Client: How can a binder cover exposed hydrophobic side chains while satisfying the lysines, serines and backbone groups around them? That is the problem on this Restriction endonuclease type IV Mrr domain-containing protein, from the DPANN group.

The target: MPVTKTRNKLTKHDKYVLELKDKIKPKYDSISVNVKIAGKKGSLGEIDLIAKKGNKIDLYEVKCSHRIVKAKKQLQRIKRLLNLQESRTYFYCGSSGSLLNI

The starting binder: GRRTERRIRRVARRLVRILRRILEGDPAGRRAARRALRRLRRRGFPRLADVFSVLTEVARDSHAAGATPAEIREQLRIERLELREALREDLQ

Structure prediction before any mutation:
């Protein structure tokens, strides 16, 4: 009765990240999703989606709902951690399909 | 109840009008935002003030980035919901 092997199922968040990737892919040279930022003592954070075009790096935060303030704070923190203050930052709201430059 | 929800909608509409002016590059919008923030903090609406403060920053950034009218409409639609939620929390 117990499953001896775990089956993975995409979360709603993960599905929205992939949806976003498909929508923006034509605009970029490369896209990485679910990027973890490692430190010496563990994870420093993670980025839902990084998109690169030439020397430009764009950062995207994905939420299931209208959590713009949380998304902005997370993206600001990531910009500081990676010294990417000139990168554009975007918020994708999965439930509404809205994509905002924040 | 219904009376409180009408108040929440009314306050959110006023704040959204300020955000729209900032998004459109109207200098009166930034002045109105400063006045509104002072009032919200003085009257005991800290969650709403914090959210609104961040959203004014977002509005300035979106204007500088050249947000189109369609992008402005979409942004304000989402922001109105977050403002309503923040005020609802302050009033509980």
């Amino acid at each position: 009765m117990p499953v001896t092997k775990t089956r993975n199922k995409l979360t709603k968040h993960d599905k929205y990240v992939l949806e976003l990737k498909d929508k923006i892919k034509p605009k970029y040279d490369s896209i990485s999703v679910n990027v973890k930022i490692a430190g010496k003592k563990g994870s420093l954070g993670e980025i839902d989606l990084i998109a690169k075009k030439g020397n430009k790096i764009d950062l995207y935060e994905v939420k299931c709902s209208h959590r713009i303030v949380k998304a902005k704070k997370q993206l600001q923190r990531i910009k500081r951690l990676l010294n990417l203050q000139e990168s554009r930052t975007y918020f994708y709201c999965g439930s509404s399909g809205s994509l905002l430059n924040i | 109840g219904r009376r409180t929800e009408r108040r929440i909608r009314r306050v959110a509409r006023r704040l959204v009008r300020i955000l729209r002016r900032i998004l459109e590059g109207d200098p009166a919008g930034r002045r109105a935002a400063r006045r509104a923030l002072r009032r919200l903090r003085r009257r005991g609406f800290p969650r709403l003030a914090d959210v609104f403060s961040v959203l004014t920053e977002v509005a300035r950034d979106s204007h500088a980035a050249g947000a189109t009218p369609a992008e402005i409409r979409e942004q304000l639609r989402i922001e109105r919901l977050e403002l309503r939620e923040a005020l609802r929390e302050d009033l509980q």

Consultant: Binder helices 3 and 4 meet that surface with both nonpolar and polar groups. Every structure here, and every verdict on binding, is computed rather than measured. Each trial modifies the best design so far, the reference. Mutated residues are the binder's, and the partners they touch are the target's.

Client: Take valine 51 to tryptophan, serine 62 to glutamine and isoleucine 78 to serine. Val51 touches Val69, Ser62 hydrogen-bonds to Asn101's backbone, and Ile78 rests against His66 and Ile68.

Consultant: Predicted affinity is lower, and no reliable binding arrangement emerges. Losing hydrophobic bulk at 78 may contribute, but the effects cannot be separated.

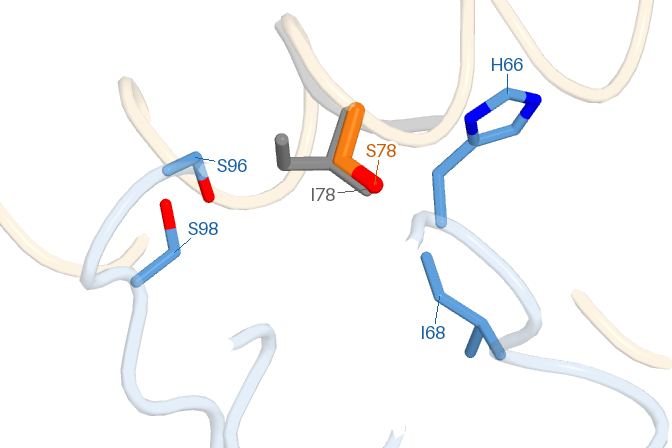
Isoleucine 78 to serine, overlaid on the reference pose near target His66 and Ile68, with the old side chain gray, the new orange and target residues blue. These views use one predicted model apiece and draw its polar contacts as dashes; the discussion ignores those that don't recur across predictions.

Client: What about leucine 55 to methionine, glutamate 74 to valine and arginine 77 to threonine? Leu55 contacts Ile68 and Val69; the others hydrogen-bond to Ser98.

Consultant: A predicted loss, with the binder's placement uncertain. Valine's side chain cannot hydrogen-bond, and threonine may not reach.

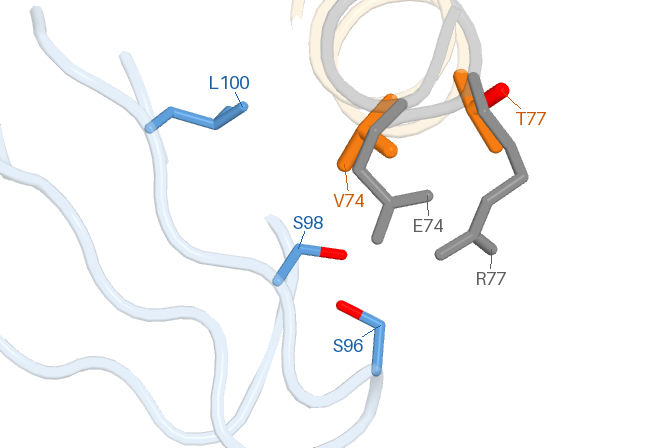
Glutamate 74 to valine and arginine 77 to threonine, near target Ser96, Ser98 and Leu100.

Client: And phenylalanine 52 to leucine with valine 58 to isoleucine? Phe52 has no steady partner; Val58 touches Lys72 and Ile102.

Consultant: The pair is predicted to be beneficial and becomes the reference. Ile58 keeps Lys72, and Leu52 remains unengaged. Binder Ile78 gains Leu100, while Leu55 loses Ile68, so the helices may settle differently.

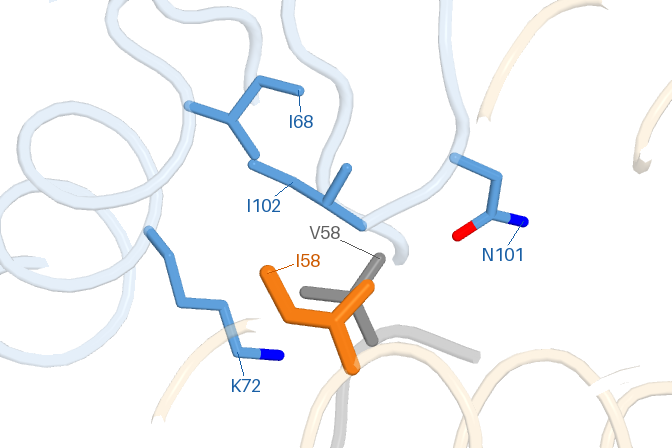
Valine 58 to isoleucine, near target Ile68, Lys72 and Ile102.

Client: Consider leucine 55 to proline, aspartate 61 to alanine and glutamate 79 to glycine. Leu55 touches Val69, Asp61 forms a salt bridge with Lys72, and Glu79 meets Ile68.

Consultant: A large predicted loss, leaving no dependable pose. Proline and glycine probably destabilize the helices, and alanine cannot pair with lysine's charge.

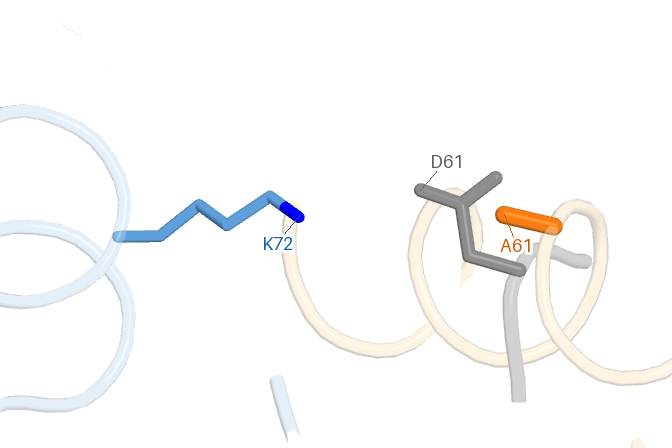
Aspartate 61 to alanine, overlaid on the reference pose beside target Lys72.

Client: How about leucine 55 to isoleucine and glutamate 82 to aspartate? Both touch Val69, and Glu82 hydrogen-bonds to the backbone of Ile68 and Val69.

Consultant: They are computed to be strongly unfavorable, and the geometry is unresolved. Aspartate may be too short for those bonds, and isoleucine's branching may fit poorly.

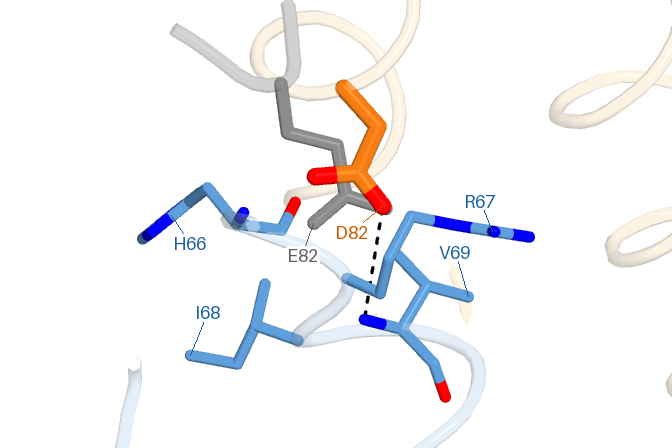
Glutamate 82 to aspartate, near target Arg67, Ile68 and Val69.

Client: Isoleucine 58 to tryptophan and leucine 81 to serine? The originals lie against Lys72 and His66, respectively.

Consultant: Predicted affinity is far lower, without a trustworthy pose. Tryptophan may crowd the interface while serine uncovers His66.

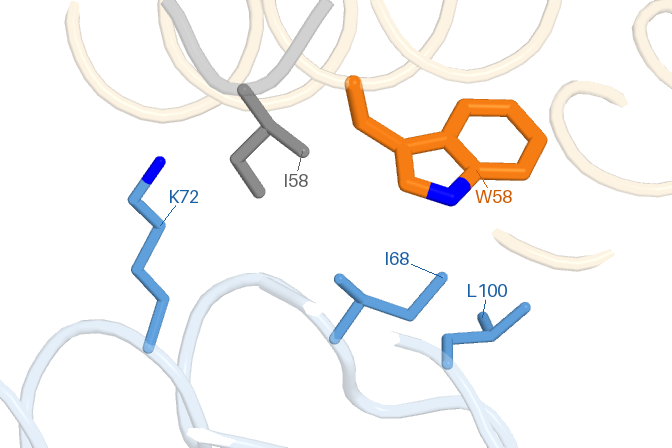
Isoleucine 58 to tryptophan, near target Ile68, Lys72 and Leu100.

Client: What of isoleucine 78 to leucine and glutamate 85 to aspartate? Ile78 contacts His66, Ile68, Ser98 and Leu100; Glu85 only grazes His66.

Consultant: A predicted gain, and both carry forward. Asp85 hydrogen-bonds to His66, and Leu78 gives up Ile68, which binder Glu82 now presses against. The shorter acid may suit the histidine better.

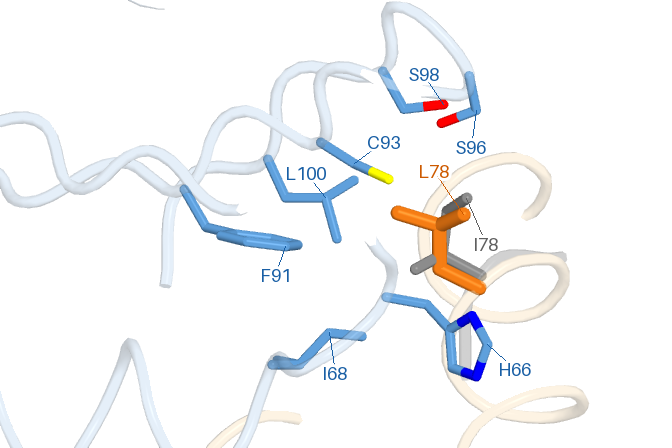
Isoleucine 78 to leucine, near target His66, Ile68, Ser98 and Leu100.

Client: Then arginine 77 to tyrosine and leucine 78 to valine? Arg77 hydrogen-bonds to Ser98; Leu78 touches His66, Ser98 and Leu100.

Consultant: This trial is predicted to be very damaging. Tyr77 finds no steady partner, Val78 loses Ser98, and binder Ile58 loses Ile102. A weaker hold around Ser98 is a plausible cause.

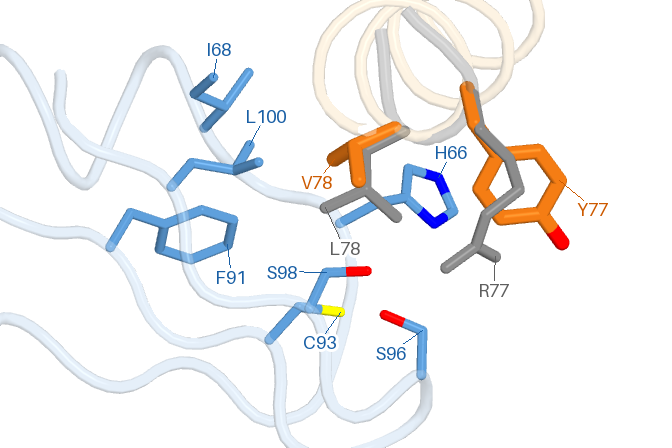
Leucine 78 to valine and arginine 77 to tyrosine, near target His66, Ser98 and Leu100.

Client: And valine 54 to tryptophan with leucine 78 to serine? Val54 touches Val69, and Leu78 has those same partners.

Consultant: The predicted loss is large, with no clear docking arrangement. Excess bulk at 54, polarity at 78, or both could be responsible.

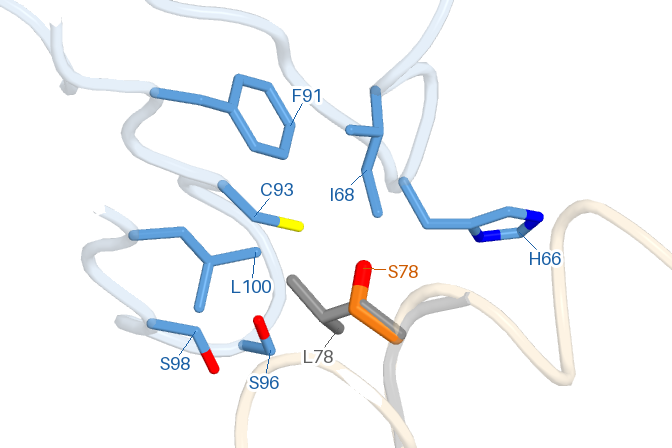
Leucine 78 to serine, overlaid on the reference pose near target His66, Ile68 and Leu100.

Client: Take glutamate 74 to proline and leucine 78 to phenylalanine. Both originals touch Ser98 and Leu100, with Glu74 hydrogen-bonding to Ser98.

Consultant: Predicted affinity is much lower. Phe78 reaches Phe91, Cys93 and Ser96, but Pro74 only brushes the target, and binder Val51, Arg77 and Glu79 lose contacts. The ring or the proline may displace helix 4.

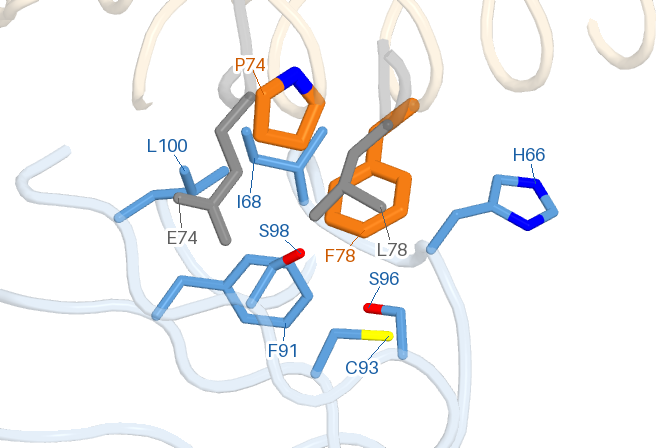
Leucine 78 to phenylalanine and glutamate 74 to proline, near target Phe91, Cys93 and Ser98.

Client: Arginine 77 to serine and leucine 81 to tyrosine? Arg77 bonds to Ser98, and Leu81 covers His66.

Consultant: They are predicted to be severely deleterious, and the pose is uncertain. Serine may lack reach, and tyrosine may be too large.

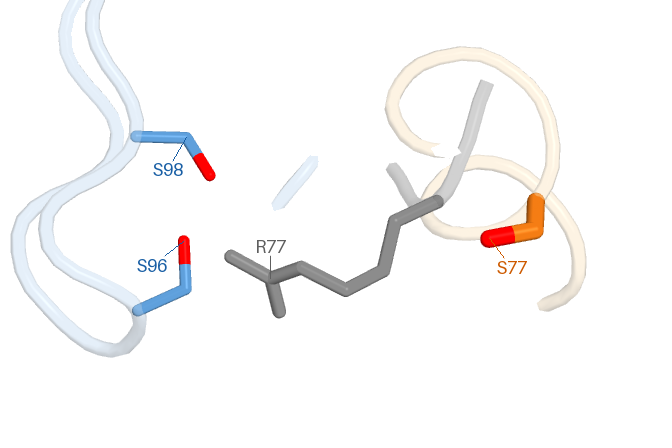
Arginine 77 to serine, near target Ser96 and Ser98.

Client: What about glutamate 79 to methionine and leucine 87 to phenylalanine? Glu79 touches Ile68; Leu87 has no lasting contact.

Consultant: Predicted affinity is higher, giving a new reference. Neither new residue steadily touches the target, so the effect looks indirect. Binder Val54 gains Lys72, Ile58 gains Ile68, and Glu57 hydrogen-bonds to Gln76. Meanwhile binder Val51 loses Val69, and Arg77 and Leu78 lose Ser98.

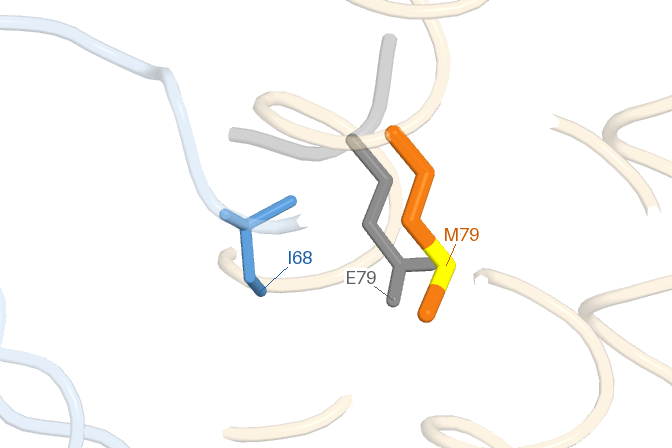
Glutamate 79 to methionine, beside target Ile68.

Client: Consider arginine 20 to glutamate, glutamine 75 to tyrosine and leucine 78 to valine. Arg20, in helix 1, is off the interface. Gln75 touches Leu100 and bonds to Asn101's backbone; Leu78 now meets His66 and Phe91.

Consultant: These mutations are predicted to be advantageous and are kept. Tyr75 retains glutamine's contacts, and Val78 touches His66 and Ile68. Binder Arg77 regains Ser98, while Ser62 loses its Asn101 bond. The aromatic ring may cover Leu100 better, though its contribution isn't isolated.

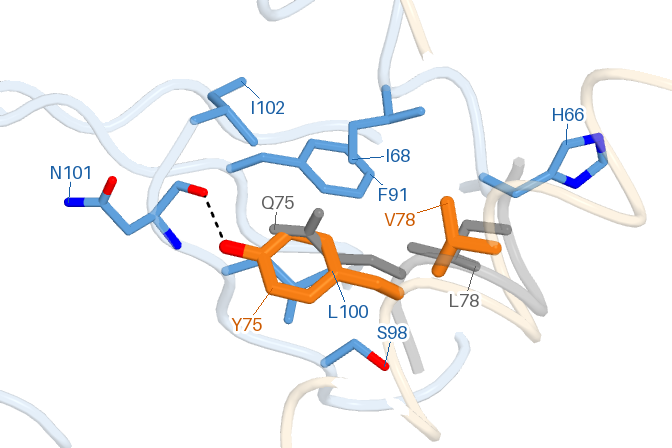
Leucine 78 to valine and glutamine 75 to tyrosine, near target Ile68, Leu100 and Asn101.

Client: And isoleucine 8 to valine with valine 78 to leucine? Ile8, in helix 1, lacks a target partner; Val78 has His66 and Ile68.

Consultant: The pair is predicted to be neutral, so the reference stands. Leu78 trades Ile68 for Phe91, and binder Glu71 gains Leu100. Either aliphatic residue seems to fit.

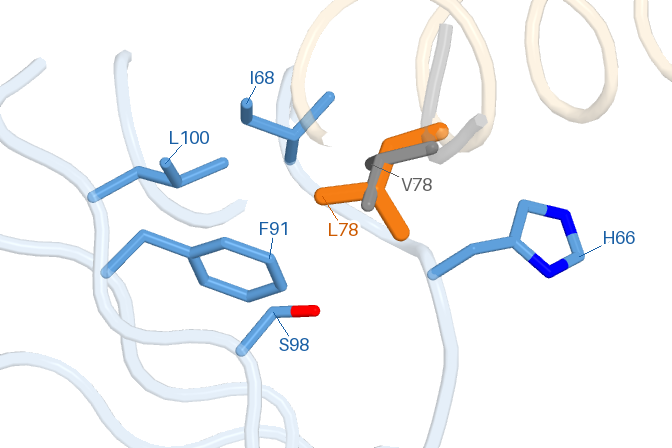
Valine 78 to leucine, near target His66, Ile68 and Phe91.

Client: How about leucine 40 to isoleucine, serine 62 to glycine and valine 78 to leucine? Leu40, in helix 2, has no steady partner, Ser62 skims Asn101, and Val78 still touches His66 and Ile68.

Consultant: This is computed to be favorable and becomes the reference. Leu78 adds Phe91 while keeping both partners. Binder Asp50 forms a salt bridge with Lys73, Ala65 meets Asn101 and Glu71 meets Leu100, though Arg77 loses Ser98. Ile40 and Gly62 make no steady contact, but given the previous trial, one or both may help reseat the binder.

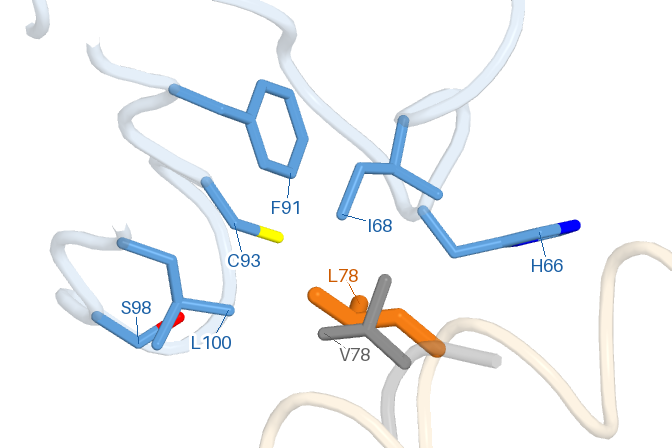
Valine 78 to leucine, among target His66, Ile68, Phe91 and Leu100.

Client: Glutamate 57 to alanine, aspartate 61 to tyrosine and glutamate 82 to glutamine? These acids engage Gln76, Lys72 and the backbone of Ile68 and Val69, respectively.

Consultant: A large predicted loss, with no credible placement. Removing these carboxylates together probably weakens polar anchoring on both helices.

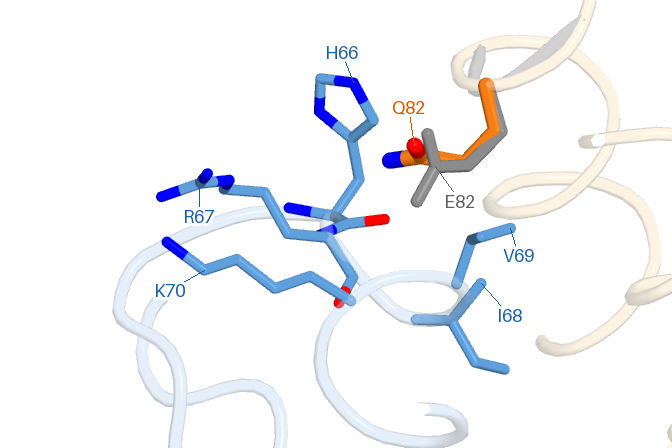
Glutamate 82 to glutamine, overlaid on the reference pose near target Ile68 and Val69.

Client: Which design comes out best?

Consultant: The one that adds Ile40, Gly62 and Leu78 to the earlier Glu20, Leu52, Ile58, Tyr75, Met79, Asp85 and Phe87. Its predicted affinity is far higher than the starting binder's, and its interface is modelled with confidence.

Its sequence: GRRTERRIRRVARRLVRILERILEGDPAGRRAARRALRRIRRRGFPRLADVLSVLTEIARDGHAAGATPAEIREYLRLMRLELRDAFREDLQ

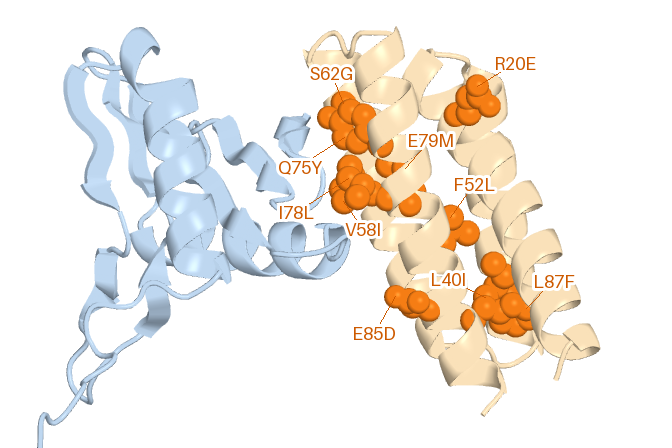
The final complex, with the target pale blue, the binder pale orange and side chains that differ from the start as orange spheres.

Client: So what does this target want?

Consultant: The predictions favor an aliphatic center on the binder: Val54 and Leu55 against Val69, Ile58 against Ile68, Lys72 and Ile102, and Leu81 against His66. Position 78 suits leucine, touching His66, Ile68 and Phe91, or valine in some contexts. Binder Tyr75 covers Leu100 and bonds to Asn101's backbone.

Around that center, they favor acids on the binder: Glu82 for the backbone of Ile68 and Val69, Asp61 for Lys72, Asp50 for Lys73, Glu57 for Gln76 and Asp85 for His66. Binder Glu74 and Arg77 supply long polar side chains for the Ser96 and Ser98 patch.

They disfavor proline in the interface helices, serine at 78, large aromatics at 54, 58, 78 or 81, replacing Arg77, and shortening or neutralizing Glu82. Each of those comes with other mutations, so each warning is an inference.